Engineer: The site on Arabidopsis thaliana mitochondrial ATP synthase subunit gamma (ATPC) mixes greasy side chains with charged ones across strands and helices. A binder has to cover the former without stranding the latter away from water.

The target sequence is: ISTQVVRNRMKSVKNIQKITKAMKMVAASKLRAVQGRAENSRGLWQPFTALLGDNPSIDVKKSVVVTLSSDKGLCGGINSTVVKVSRALYKLNAGPEKEVQFVIVGEKAKAIMFRDSKNDIVLSVTELNKNPLNYAQVSVLADDILKNVEFDALRIVYNKFHSVVAFLPTVSTVLSPEIIEKESEIGGKLGELDSYEIEGGETKGEILQNLAEFQFSCVMFNAVLENACSEMGARMSAMDSSSRNAGEMLDRLTLTYNRTRQASITTELIEIISGASALEAAK

The starting nanobody is: EVQLVESGGGVVQPGRSLRLSCAASGFTFSDYAMHWVRQAPGKGLEWIGNIYYSGSTFYNPSLKSLVTISRDDSTNTLYLQMNSLRAEDTAIYYCARLPKFYKWEGTRLSFDYWGKGTLVTVSS

Structure prediction before any mutation:
Amino acid sequence: ISTQVVRNRMKSVKNIQKITKAMKMVAASKLRAVQGRAENSRGLWQPFTALLGDNPSIDVKKSVVVTLSSDKGLCGGINSTVVKVSRALYKLNAGPEKEVQFVIVGEKAKAIMFRDSKNDIVLSVTELNKNPLNYAQVSVLADDILKNVEFDALRIVYNKFHSVVAFLPTVSTVLSPEIIEKESEIGGKLGELDSYEIEGGETKGEILQNLAEFQFSCVMFNAVLENACSEMGARMSAMDSSSRNAGEMLDRLTLTYNRTRQASITTELIEIISGASALEAAK
Amino acid sequence: EVQLVESGGGVVQPGRSLRLSCAASGFTFSDYAMHWVRQAPGKGLEWIGNIYYSGSTFYNPSLKSLVTISRDDSTNTLYLQMNSLRAEDTAIYYCARLPKFYKWEGTRLSFDYWGKGTLVTVSS
Repeated sequence: ISTQVVRNRMKSVKNIQKITKAMKMVAASKLRAVQGRAENSRGLWQPFTALLGDNPSIDVKKSVVVTLSSDKGLCGGINSTVVKVSRALYKLNAGPEKEVQFVIVGEKAKAIMFRDSKNDIVLSVTELNKNPLNYAQVSVLADDILKNVEFDALRIVYNKFHSVVAFLPTVSTVLSPEIIEKESEIGGKLGELDSYEIEGGETKGEILQNLAEFQFSCVMFNAVLENACSEMGARMSAMDSSSRNAGEMLDRLTLTYNRTRQASITTELIEIISGASALEAAK
Repeated sequence: EVQLVESGGGVVQPGRSLRLSCAASGFTFSDYAMHWVRQAPGKGLEWIGNIYYSGSTFYNPSLKSLVTISRDDSTNTLYLQMNSLRAEDTAIYYCARLPKFYKWEGTRLSFDYWGKGTLVTVSS
């Protein structure tokens, strides 16, 4: 291996180190921009959980799994994890008179699931996080899903942000108004709802529909923000690891360079001595 | 080439029933959600409902009791059954295809292909 080959490898590794450091910094900036919003959105619908239900084990005939993933890679296990959980939910909820469908958000889960779950995918949306989203924009997406997807239970699968080194795969369940009403009639928790209102002339059914739509919009808004945070945190960690690995490789290449250069000098001295000897012999 | 061709329209008396058909070609029909949309004279588009490849349907709440959407994947045909027709149901009826895979553009999901429509006139 020539000294020039080692030097060229060192230049390539140094460029990789520079690029991964820059990518880490970009991910850190994006995380800071969204982290507070994600944390503030966690409690938007929490008071309704006991009333409307968030039970992933509820036995229903039609389940829709909303799988949230990233559009870009290099973010650790964020995407493979949500696909794994989504497939587990499929197995748990599928049966002779039960159906499971997928709504996929993000390019990475789409690419993974397209090959073996294509017929169960009812919607796939990409580039959702290309620009920062507000609640109004996420509520439009939620409404499009509600209009185009029939369900008894929606299971939203995402990575809840914990830290740059940890994310928590999470499933949030939103029930259809029909299922919510049925649970109320069986002696469920919705009896408290009956005691609070009906002052606006709306029926119980209309109120439940509005609440379920609001719940879904809020859960989706939080889930999108959480998953964006987890993506950026995982990308920071991945880029940090890559930059450190590049630095270690650069250190090893520096040692190889010095050893190769030393060996090359020794070889040149041997060639000079050998050439001098050949010249003497020709005399 | 994707093509959607509606048929079955015409003049019908109030209170009668009518079934519209939509013949699909140029794509794998069984893979797509299909929708019916109508436009009354001088009005905007009104979404009637959809059917996914799984057989699941979702209807405009104001029309839910009056319409039934079905599909036959063996003949690549979408159907709209309308019952108890009223004068306000006079419209051009379109079948439309929902893309399964799309990029978010900040607005409501748009249909990527439409038929030319079939006119239904409900007249006494």

Analyst: All structures and outcomes here are computed, not measured. Numbering is sequential along each chain, not by an antibody scheme. At the start, the binder's CDR3 pairs its backbone with target S124 and T126, while CDR2 rests against target V122 and L146 to V149. Each candidate is built on the incumbent, the best design so far.

Engineer: How does a binder with A33T, F101Y and K103S rank against the start?

Analyst: Far below it in predicted binding. Binder A33 has no stable contact, F101 lies against target K110, F114 and S124, and binder K103 forms a salt bridge with target E127. The candidate cannot be placed reliably, so contacts cannot show which mutation is responsible.

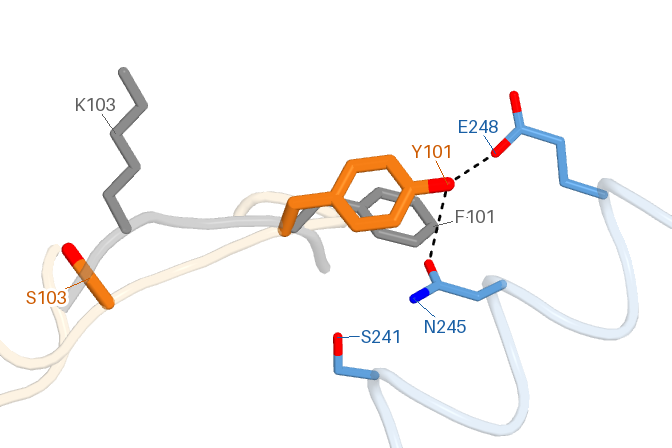
F101Y and K103S near target S241, N245 and E248, with the old binder laid onto the new pose, old side chains gray, new ones orange and target residues blue. Only one of the repeated predictions is pictured each time, with dashes for its possible hydrogen bonds; the text goes by what most predictions agree on, which may be fewer bonds.

Engineer: How does W104Y change binding?

Analyst: It erodes predicted binding, so the start remains the incumbent. In CDR3, W104 covers target L128, V140 and L141. Tyrosine is smaller and more polar, which may suit that hydrophobic patch poorly, though there is no dependable pose to show it.

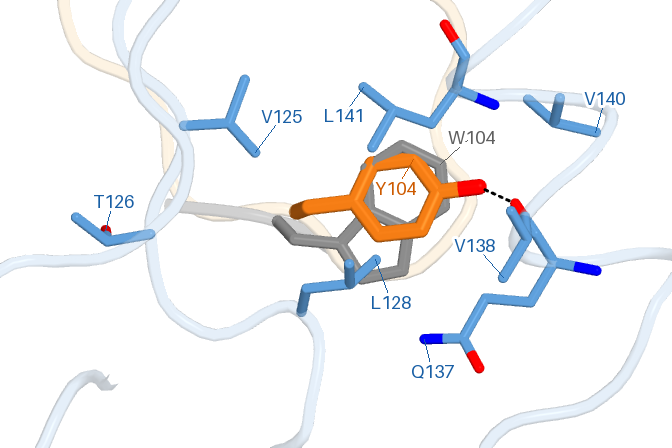
W104Y with target L128, V140 and L141.

Engineer: What would you expect from F101Y, E105S and S110D in CDR3?

Analyst: Stronger predicted binding, making this the incumbent. Binder Y101 keeps phenylalanine's partners, positions 105 and 110 make no lasting contact before or after, and binder L98 loses its packing against target N148. These contacts do not explain the gain.

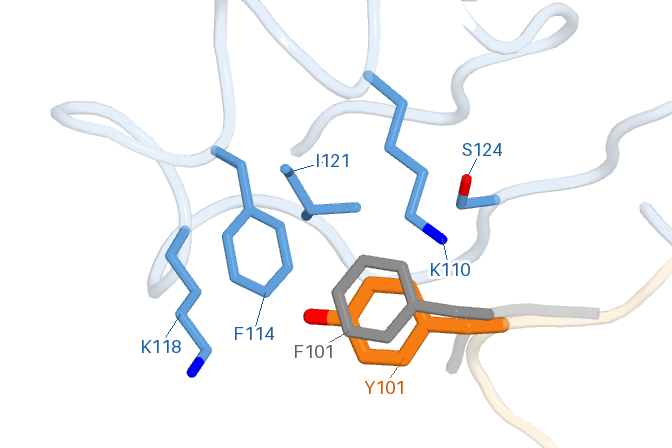
F101Y with target K110, F114 and S124.

Engineer: Do K103S, T107Y and D110S make it stick better?

Analyst: No, predicted binding is worse. Binder 103 trades its salt bridge with target E127 for a hydrogen bond to target T126. Binder 107 still only grazes the surface, and 110 stays clear. Losing the charge pair may contribute, but it is not isolated.

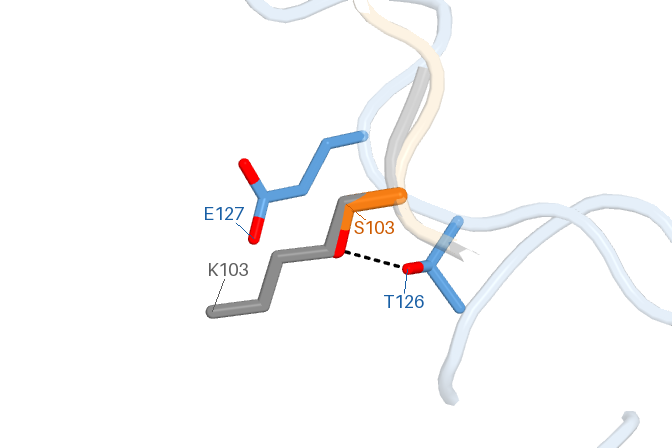
K103S with target T126 and E127.

Engineer: What is the net effect of P99G, K103S and D110S?

Analyst: A large predicted loss, with no trustworthy pose. Binder P99 only brushes target L123, but proline restrains a backbone and glycine frees it. A looser CDR3 could compound the removal of the lysine.

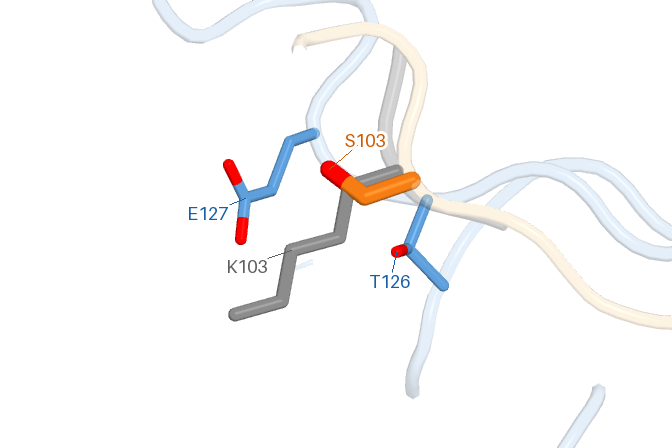
K103S beside target T126 and E127.

Engineer: Are D31S, K103T and D110S likely to reinforce the interaction?

Analyst: No, the prediction is that they probably undermine it. Binder T103 gives up the bridge to target E127 and merely skims target S124 and T126. Binder 31, in CDR1, and 110 remain unengaged, while L98 regains its packing on target N148. The incumbent stays.

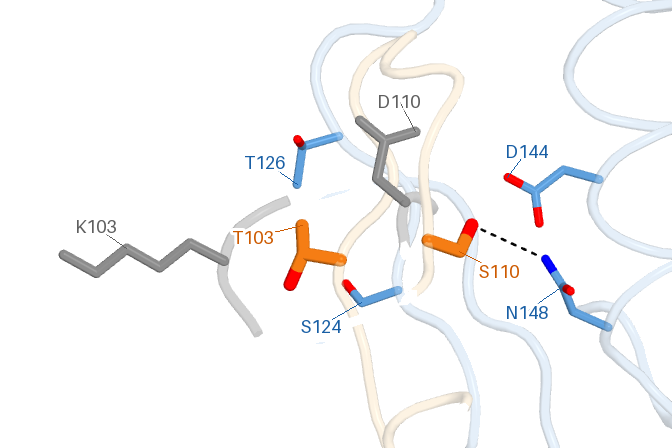
K103T and D110S with target S124, T126, D144 and N148, the old binder laid onto the new pose.

Engineer: Where does a candidate with K103S, T107K and D110E rank?

Analyst: Below the incumbent in predicted binding. Binder S103 hydrogen-bonds to target E127 in place of the salt bridge, binder 107 loses its faint contact, and 110 still has none. Binder Y53 also lets go of target Q101. A new bridge from binder R108 to target D144 apparently does not compensate.

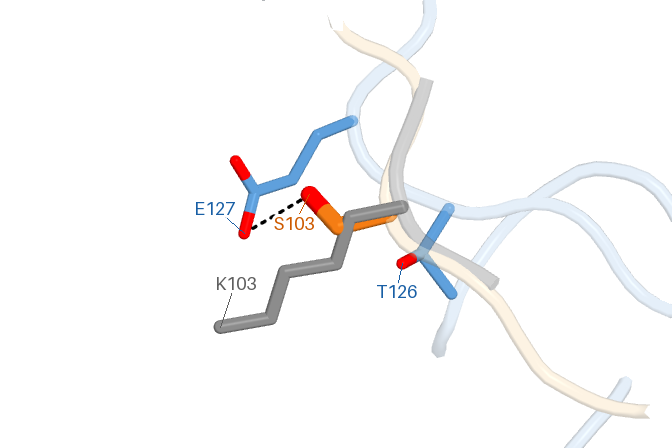
K103S near target T126 and E127.

Engineer: How do K100H, Y101W, K103H and G106L change binding?

Analyst: They sharply erode predicted binding, leaving no reliable pose. In the incumbent, binder K100 pairs with the backbone of target S124, binder Y101 and K103 engage target F114 and E127, and binder G106 grazes target Q137. New rings and a lost glycine may disrupt the fit of CDR3.

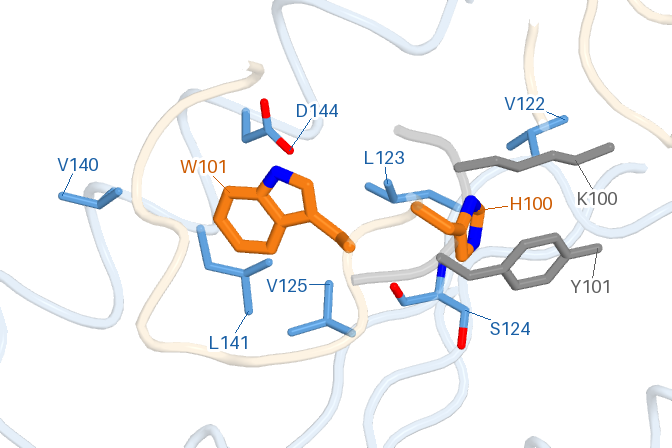
Y101W and K100H with target V122 to V125, L141 and D144.

Engineer: What should A33S, L98F, K103S and D110S do?

Analyst: Strengthen binding, by prediction, and all four carry forward. In CDR3, L98 hardly reaches target N148, whereas the larger F98 lies against target L123, D144 and N148. In CDR1, S33 and H35 gain hydrogen bonds to target N148, and binder H35 and W47 settle against target K147. Binder S103 bonds to target T126, and binder S110 skims target D144. The bridge to target E127 is evidently dispensable here, perhaps because the new contacts outweigh it.

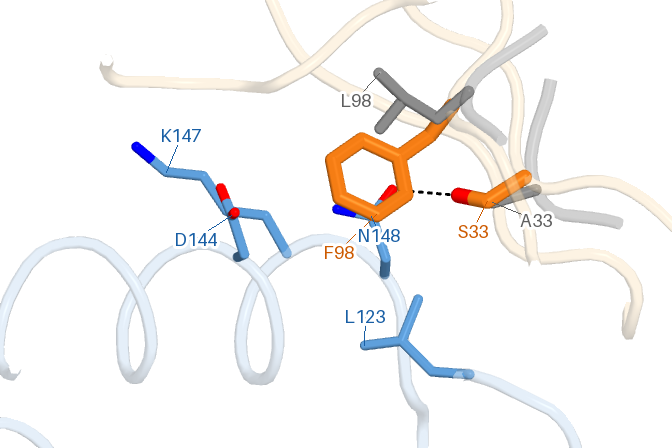
L98F and A33S with target L123, D144, K147 and N148.

Engineer: Do S33A, S54K and F98L make it stick better?

Analyst: No, modelled binding is worse. Binder 33 and H35 lose their hydrogen bonds to target N148, and binder L98 no longer packs against target L123 or D144. That supports the value of this cluster, although binder 54, in CDR2, also swaps a hydrogen bond to target E150 for a salt bridge with target D120.

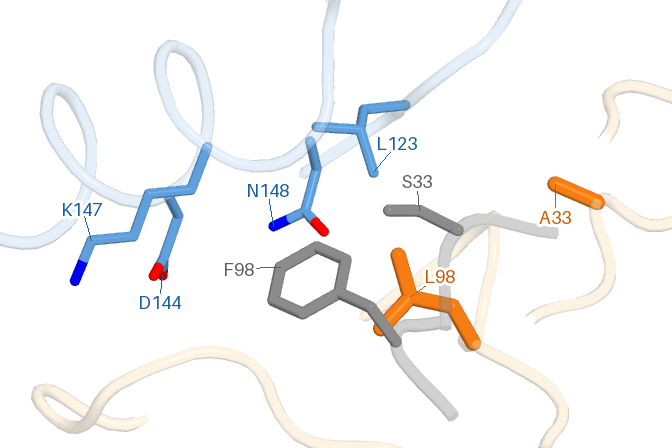
F98L and S33A with target L123, D144, K147 and N148.

Engineer: What is the net effect of S33T, L109E and Y113V?

Analyst: A predicted gain, giving a new incumbent. Binder T33 stays against target N148 and now bonds to its backbone. In CDR3, position 109 loses a backbone hydrogen bond to target D144, and binder 113 stays off the interface. Threonine's branch may steady its hydroxyl, but the credit cannot be assigned.

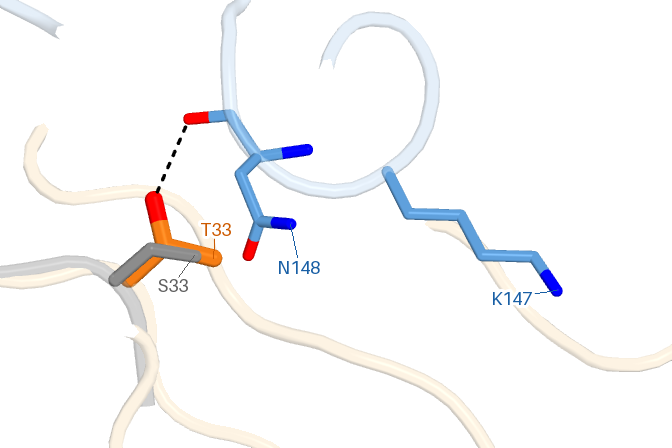
S33T with target K147 and N148.

Engineer: Are Y53H, S110P and V113Y likely to reinforce the interaction?

Analyst: No, it is predicted to stay about the same, so the incumbent holds. Binder 53, in CDR2, loses its hydrogen bond to target Q101 and its packing on target V122, while binder P110 and Y113 are unengaged. Binder S103 switches from target T126 to E127, joined there by binder S105, which may offset the loss.

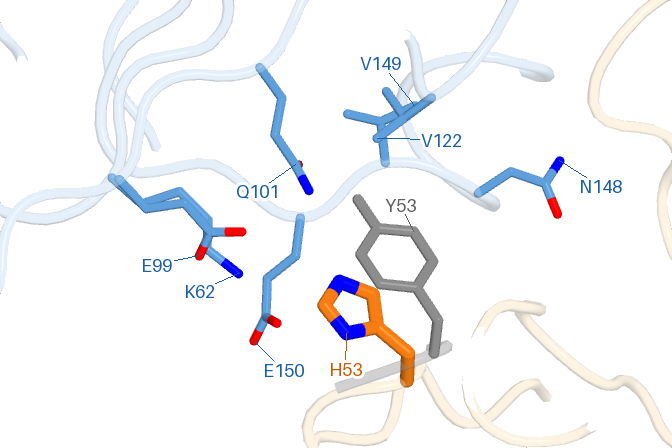
Y53H with target K62, E99, Q101 and V122.

Engineer: How does a candidate with Y53H, S56R and V113Y rank?

Analyst: Slightly below the incumbent in predicted binding. Binder H53 loses tyrosine's contacts, and 113 still has none. In CDR2, S56 hydrogen-bonds to target E150, which arginine only brushes despite its opposite charge. A short hydroxyl side chain may fit there better.

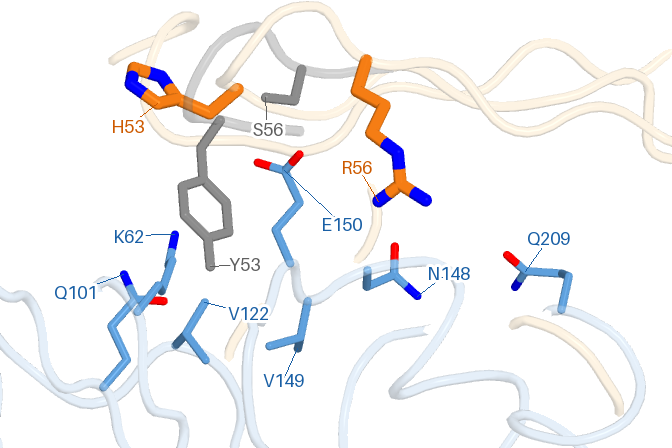
Y53H and S56R with target Q101, V122, E150 and Q209.

Engineer: How do Y52R, Y53F and Y101F change binding?

Analyst: They erode it in the prediction. Binder R52 keeps tyrosine's contacts along target L146 to E150, and binder F101 still covers target F114. Binder F53 lacks the hydroxyl that bonds to target Q101, and binder H35 and F58 lose packing on target K147 and Q209. Other contacts are gained, so the cause is unclear.

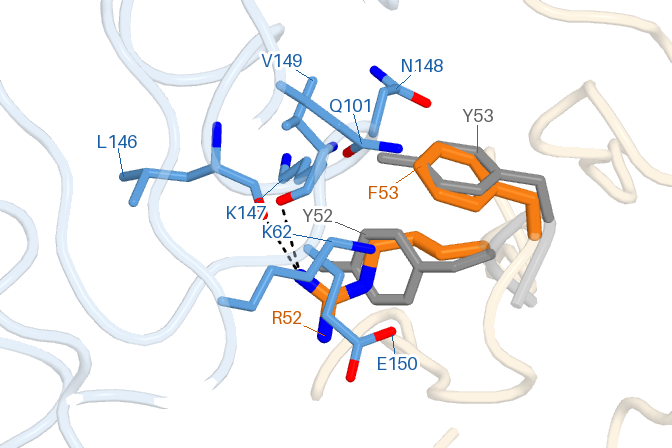
Y52R and Y53F with target Q101 and L146 to E150.

Engineer: What would you expect from Y53E and W104F?

Analyst: Little or no change in predicted binding, and neither is kept. Binder E53 retains only a light touch on target Q101. Binder F104 preserves tryptophan's packing on target V125, L128, Q137, V140 and L141, and its backbone bond to target T126. The earlier trouble with tyrosine may therefore lie in its hydroxyl more than its size, though the surrounding sequence differs.

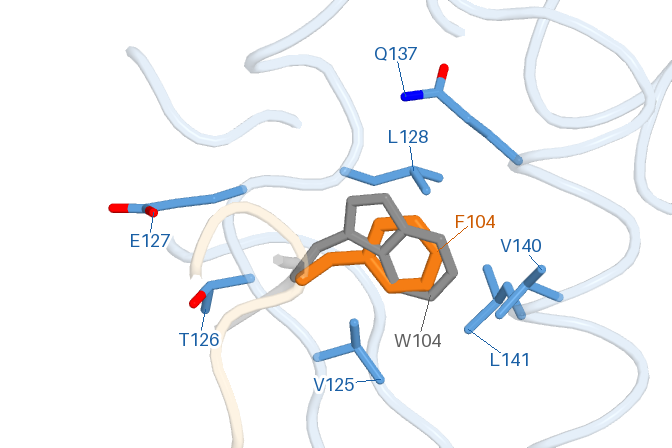
W104F with target V125, L128, Q137, V140 and L141.

Engineer: Do S30D, Y53R and V113Y make it stick better?

Analyst: Yes, predicted binding improves slightly, and this becomes the incumbent. Binder R53 only skims target Q101 and V122, where tyrosine bonds and packs. Binder 30, in CDR1, and 113 have no stable contact either way, so the gain is unexplained.

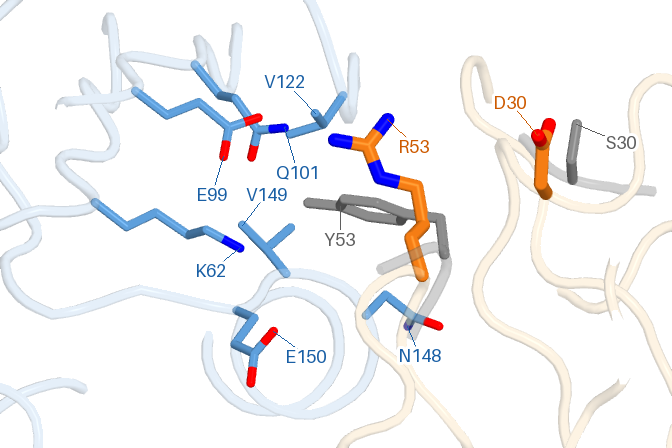
Y53R and S30D with target E99, Q101, V122 and E150.

Engineer: What is the net effect of S103L?

Analyst: A predicted loss. Leucine packs against target S124 and T126 but cannot make serine's hydrogen bond to the latter. The pose shifts: binder T33 leaves target N148 and binder Y52 leaves target K147, while new contacts form at target Q209. The extra bulk seems to move the binder off its established fit.

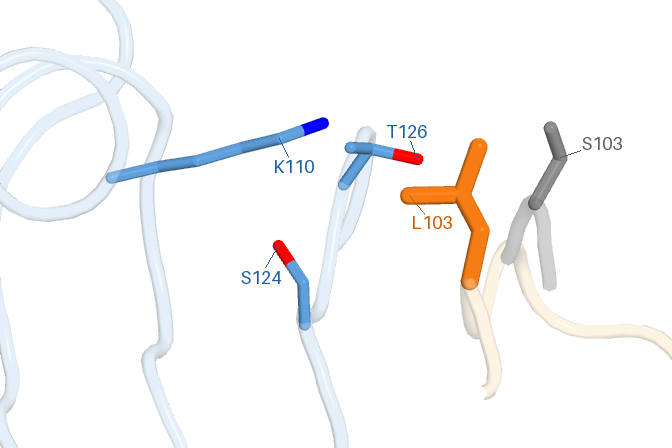
S103L with target K110, S124 and T126, the old binder laid onto the new pose.

Engineer: Which design is best overall?

Analyst: The incumbent carrying S30D, A33T, Y53R, L98F, F101Y, K103S, E105S and L109E. It has a confidently modelled interface and is predicted to bind far better than the start. It includes all three mutations of the first candidate, so their effect depends on the rest of the sequence.

Its sequence is: EVQLVESGGGVVQPGRSLRLSCAASGFTFDDYTMHWVRQAPGKGLEWIGNIYRSGSTFYNPSLKSLVTISRDDSTNTLYLQMNSLRAEDTAIYYCARFPKYYSWSGTRESFDYWGKGTLVTVSS

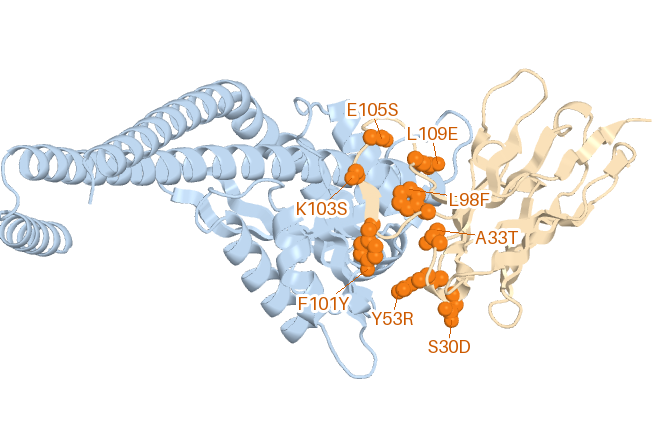
The final complex, with the target pale blue, the binder pale orange and side chains that differ from the start as orange spheres.

Engineer: What does this target want from a binder?

Analyst: The predictions favor a CDR3 whose backbone, at binder 100, 102 and 104, pairs with target S124 and T126. Aromatic side chains line it: binder Y101 on target F114, binder Y102 on target L123 and V125, and tryptophan or phenylalanine at binder 104 over target L128, V140 and L141.

They also favor surrounding target K147 and N148 with binder F98, H35, W47, Y52 and a small hydroxyl side chain at 33, while binder serines 54 and 56 bond to target E150. With that cluster present, serine serves at binder 103; without it, every candidate replacing the lysine appears to fare worse. Binder 53 tolerates varied side chains.

The predictions argue against tyrosine at binder 104 and leucine at 103. Less certainly, because other mutations accompany them, they discourage glycine at 99, several bulky substitutions in CDR3 at once, and long basic side chains at 54 or 56.